The target is ribonuclease VapC from Verrucomicrobiota: MIGCLLDTGPLVTLLDRAEPEHASVSNFLSHFQGYRLLTTGAVITEAFHFLSDVREGPERLVSFLAESATEVYDAFGPAALSTAARLMAKYADRPMDFADATLVWLAEQTGTDRVLTLDRRGFRAYRFGRSRRFHLVLDA

The starting nanobody, numbered sequentially along its chain, is: QVQLQESGGGLVQAGGSLRLSCAASGNISIPFFMGWYRQAPGKEREFVAAISYDGITNYADSVKGRFTISRDNAKNTVYLQMNSLKPEDTAVYYCASILGGYWGQGTQVTVSS

Every structure and binding effect here is a computed prediction, presumably a fair guess but not a measurement.

## Positions 33 and 100

What does F33→Y/G100→Q do to the starting nanobody? The predicted effect is negative. In CDR1, F33 rests against target L14, S26, L29 and S30. Tyrosine adds hydrogen bonding to S26 but loses L14, while Q100 in CDR3 reaches target E67. A hydroxyl may be unwelcome in this partly hydrophobic patch, though either replacement could be responsible.

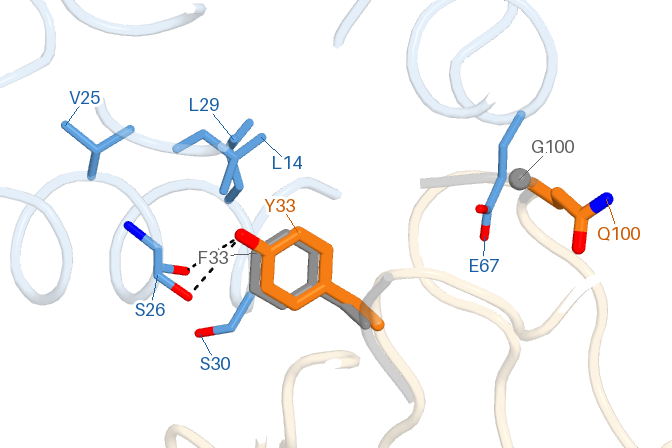
F33→Y/G100→Q, with old side chains gray, new ones orange, and target residues including L14, S26 and E67 blue. Each close-up shows one of several predicted models, with close polar atoms joined by dashes; a bond that most other predictions lack is treated as absent in the text.

## Positions 33 and 98

How does F33→L/I98→V fare? This mutant is predicted to bind worse than the start. L33 loses target L14 and only grazes S26, L29 and S30, while V98 in CDR3 draws back from target S30. Shrinking both side chains may leave that helix too loosely covered, but their effects are not separated here.

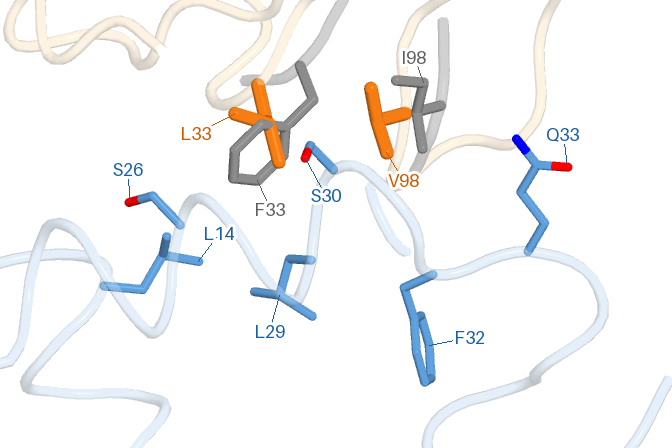
F33→L/I98→V beside target L14, S26, L29 and S30.

## Positions 31 and 32

What follows from P31→F/F32→M in CDR1? Predicted binding is improved, and this becomes the running best. F31 lies against target E67, which proline only brushed. M32 gives up phenylalanine's packing with target R60, S63, F64 and E67, but keeps L15, reaches L14 and retains the backbone hydrogen bond to E67. Binder S97 also gains a hydrogen bond to E67. Flexible methionine may suit the target's leucines, although neither replacement can be credited alone.

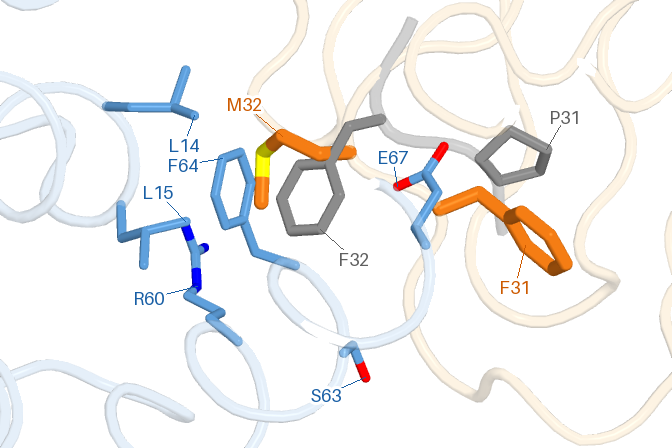
P31→F/F32→M with target L14, L15, F64 and E67.

## Positions 28 and 98

Does I28→T/I98→G make a difference? Predicted binding is about unchanged, so the running best stays. In CDR1, T28 trades isoleucine's contacts with target A66 and E67 for a hydrogen bond to S63. G98 loses target S30 but bonds to E67 through its backbone, while binder S97 and L99 let go of E67. The gains and losses may roughly cancel.

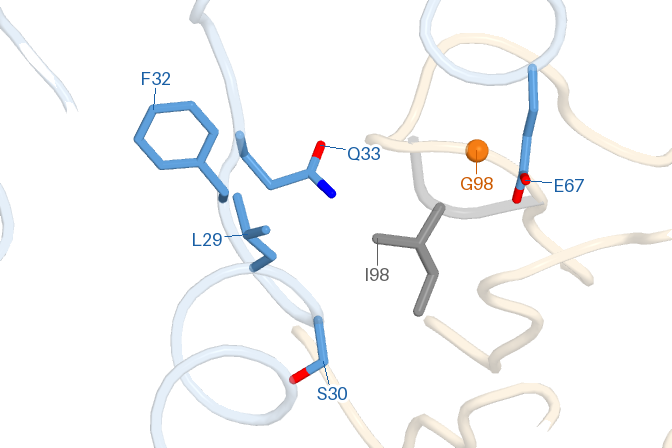
I98→G near target L29, S30 and E67.

## Position 31

What about F31→Y alone? The predicted effect is essentially neutral, and F31 is kept. Either ring leans on target E67, suggesting that the hydroxyl adds little. A salt bridge appears between binder D54 and target R17 without an evident overall benefit.

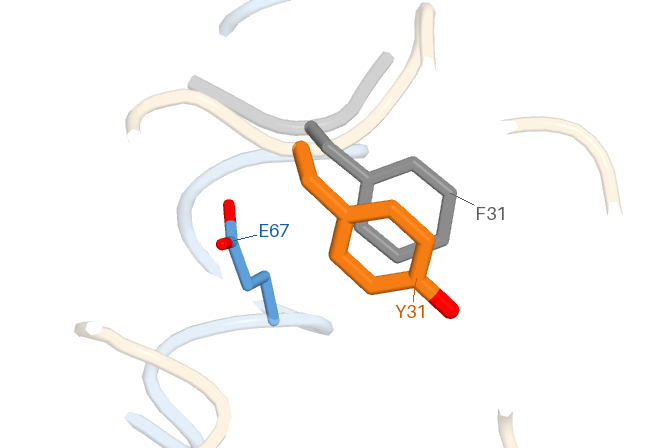
F31→Y next to target E67.

## Positions 29 and 31

How does CDR1 respond to S29→R/F31→I? The mutant is predicted to bind better and becomes the running best. Where S29 hydrogen-bonded to target E59 and S63, R29 forms salt bridges with E56 and E59. I31 makes only faint contact with target E67, less than the ring did. A long, positive side chain beside these glutamates is a plausible source of the gain, though the two replacements arrive together.

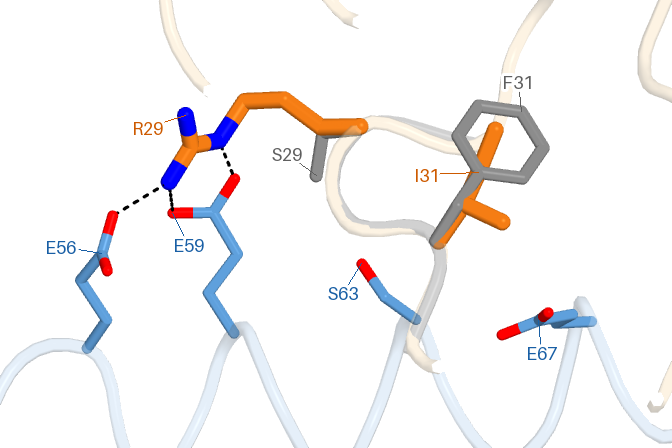
S29→R/F31→I with target E56, E59, S63 and E67.

## Positions 29 and 32

What if R29→S/M32→F restores two original residues? Predicted binding is reduced. S29 hydrogen-bonds to target S63, but the salt bridges to E56 and E59 disappear. F32 recovers its broad contact with target L15, R60, S63, F64 and E67 while losing L14, and binder I28 comes away from the target. The ring's wider coverage apparently does not offset these losses, and R29 and M32 stay.

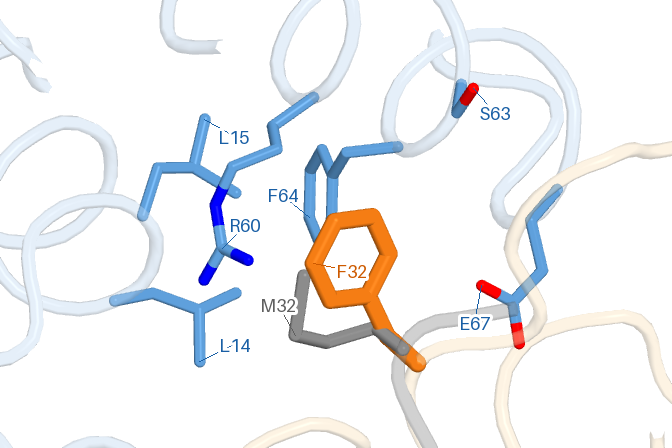
M32→F among target L14, L15, R60, F64 and E67.

## Position 33

What is the effect of F33→G? It is strongly negative in the prediction, and the running best stands. Glycine removes the side chain that met target L14, S26, L29 and S30. The complex can no longer be placed reliably, so new contacts cannot be described. This single replacement suggests that the interface depends on hydrophobic bulk here, though added backbone flexibility may also matter.

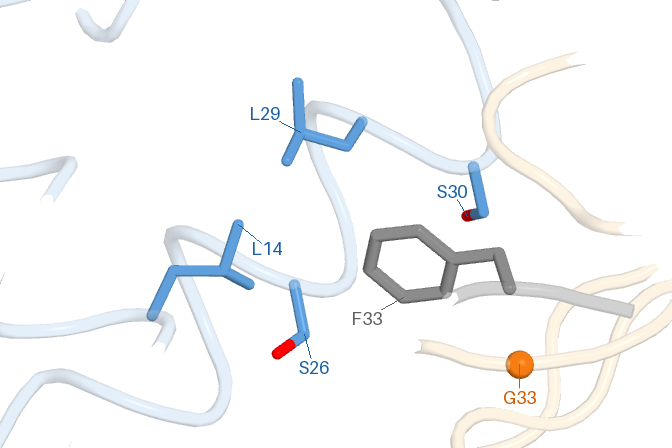
F33→G with target L14, S26, L29 and S30.

## Another pair at 33 and 98

Where does F33→S/I98→Y lead? This mutant is predicted to bind far worse than the running best. S33 makes a backbone hydrogen bond to target E67 but vacates the patch around L14 and L29. Y98 contacts target L29 and F64, whereas I98 touched Q33. The CDR3 ring seems unable to stand in for a hydrophobic residue at 33, and may carry its own cost.

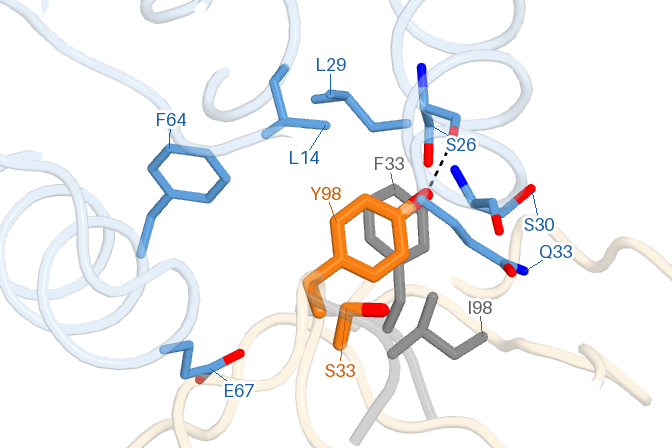
F33→S/I98→Y near target L29, Q33, F64 and E67.

## Positions 57 and 100

How does T57→A/G100→P compare with the running best? Predicted binding is reduced. In CDR2, A57 loses threonine's marginal contact with target N27. P100 meets target M1, S68 and A69, where glycine only skimmed E67. Meanwhile, binder M32 loses target L14, and binder F33 loses target S30. Rigid proline might shift how the loops sit, but its role is not isolated.

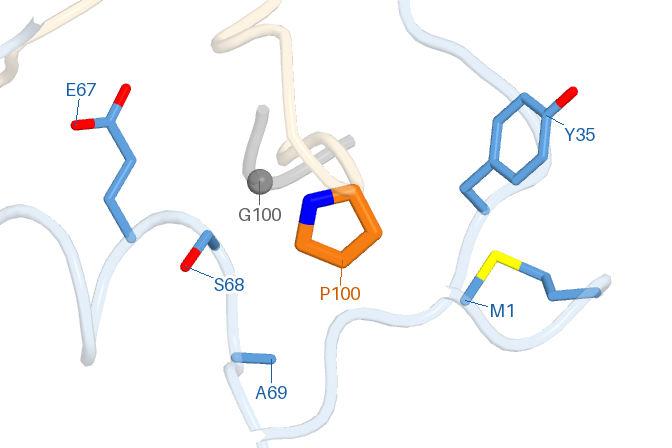
G100→P beside target M1, E67, S68 and A69.

## Positions 30 and 53

What comes of I30→T/Y53→I? The predicted effect is negative, and neither replacement is kept. I30 in CDR1 lies along target E56, E59 and R60, contacts that threonine abandons. Y53 in CDR2 hydrogen-bonds to target E56 and covers E56 and R60, whereas isoleucine scarcely reaches R60. Both replacements thin the contact with this charged patch, which probably explains the decline.

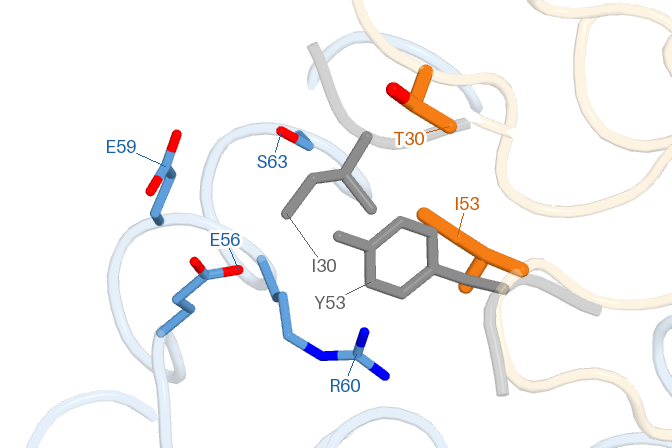
I30→T/Y53→I facing target E56, E59 and R60.

## Positions 33 and 57

Does F33→W/T57→Q change the picture? The mutant is predicted to bind worse and is set aside. W33 keeps target S26 and S30 but misses L14 and L29. Q57 has no stable partner, where threonine lightly touched target N27. Tryptophan may be too bulky to settle against the leucines, although a cost from Q57 cannot be excluded.

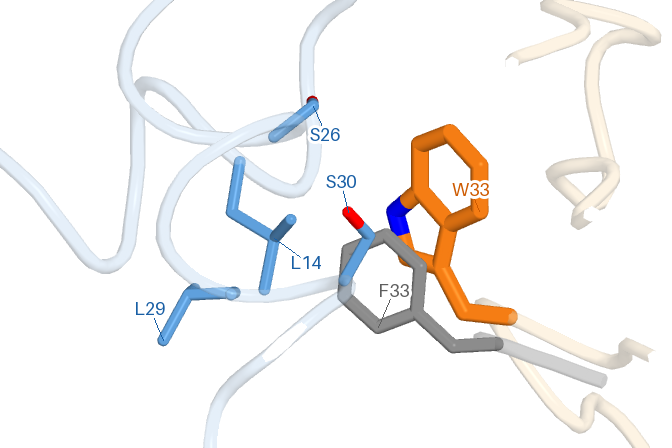
F33→W against target L14, S26, L29 and S30.

## Leucine at 33

What does F33→L do on its own? Predicted binding is improved, giving a new running best. Of the ring's partners, L33 holds only target L29. Elsewhere, binder M32 gains target L15 and R60, and binder D54 hydrogen-bonds to target H22, while binder N58 loses contacts. The local contacts do not explain the gain, though leucine may let its neighbors settle differently. The earlier leucine mutant also carried I98→V and the original residues at 29, 31 and 32, and either difference could account for its opposite outcome.

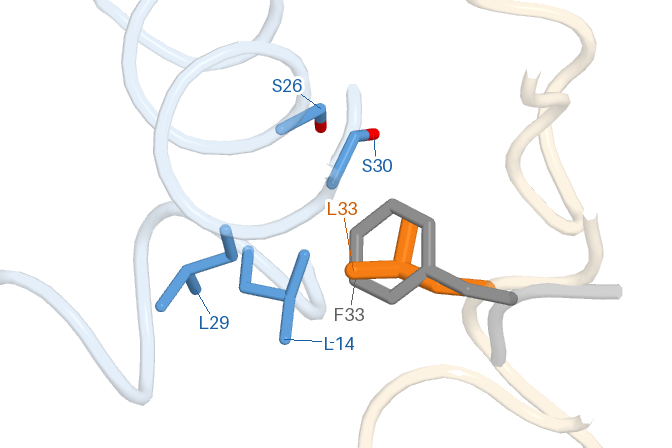
F33→L beside target L14, S26, L29 and S30.

## Positions 97 and 102

What happens with S97→D/Y102→I in CDR3? Predicted binding is sharply reduced, so the running best stays. S97 hydrogen-bonds to target E67, whereas aspartate puts a negative charge beside that glutamate. I102 loses tyrosine's faint contact with the same residue. Charge repulsion is the likeliest cause, though the replacement at 102 may contribute.

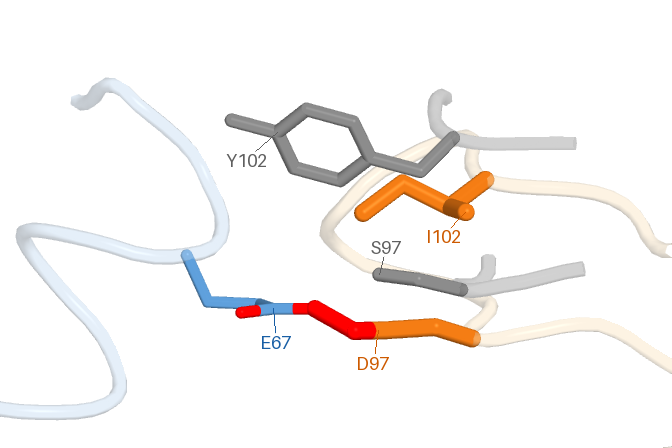
S97→D/Y102→I around target E67.

## Position 54

How does CDR2 take D54→P? The predicted effect is negative, and aspartate is retained. D54 hydrogen-bonds to target H22 and forms a salt bridge with R60. Proline still touches target R17 and H22 and gains a backbone bond to R17, but it cannot make the carboxylate's interactions. Their loss, perhaps with a stiffer loop, may explain the result.

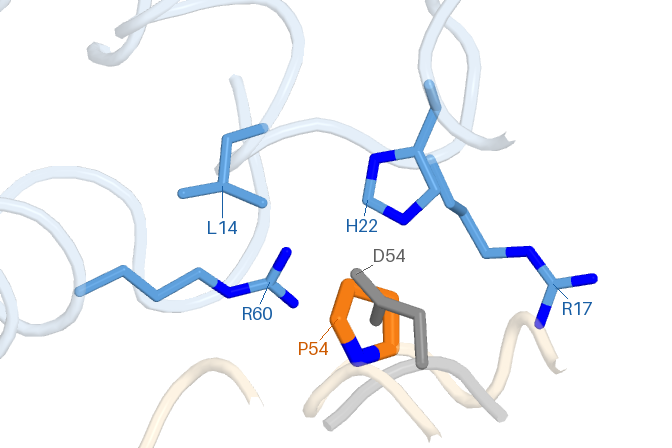
D54→P with target R17, H22 and R60.

## What this target wants

The best design carries S29→R/P31→I/F32→M/F33→L and is predicted to bind far better than the start, with a confidently modelled interface: QVQLQESGGGLVQAGGSLRLSCAASGNIRIIMLMGWYRQAPGKEREFVAAISYDGITNYADSVKGRFTISRDNAKNTVYLQMNSLKPEDTAVYYCASILGGYWGQGTQVTVSS

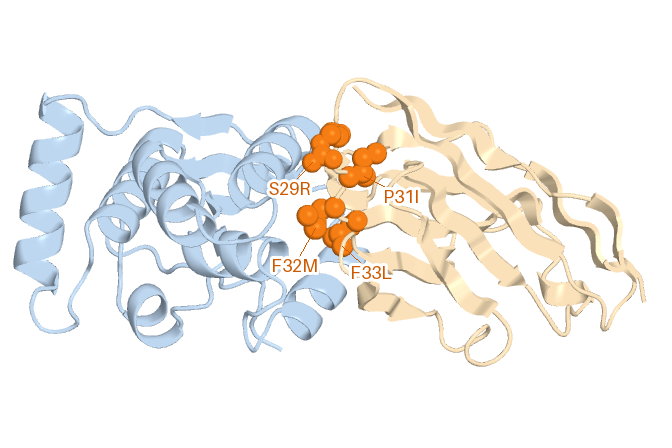
The final complex, with the target pale blue, the binder pale orange and side chains that differ from the start as orange spheres.

The predictions favor an interface built largely on CDR1: arginine at 29 for target E56 and E59, methionine at 32 for target L14 and L15, and a medium-sized hydrophobic residue at 33 for target L29. Leucine is preferred at 33 in the final setting, with I98 retained. Binder I28 and I30 add packing, while position 31 appears more tolerant.

In the other loops, the predictions favor tyrosine at 53 for target E56 and R60, aspartate at 54 for target H22 and R60, and a neutral hydrogen-bond donor at 97 for target E67. Hydrophobic I98 and L99 on the binder cover target S30 and F64.

They weigh most heavily against glycine at 33 and, judging from paired replacements, serine there or a negative charge beside target E67. Proline at 54 is also disfavored, as are the mutants carrying tyrosine or tryptophan at 33.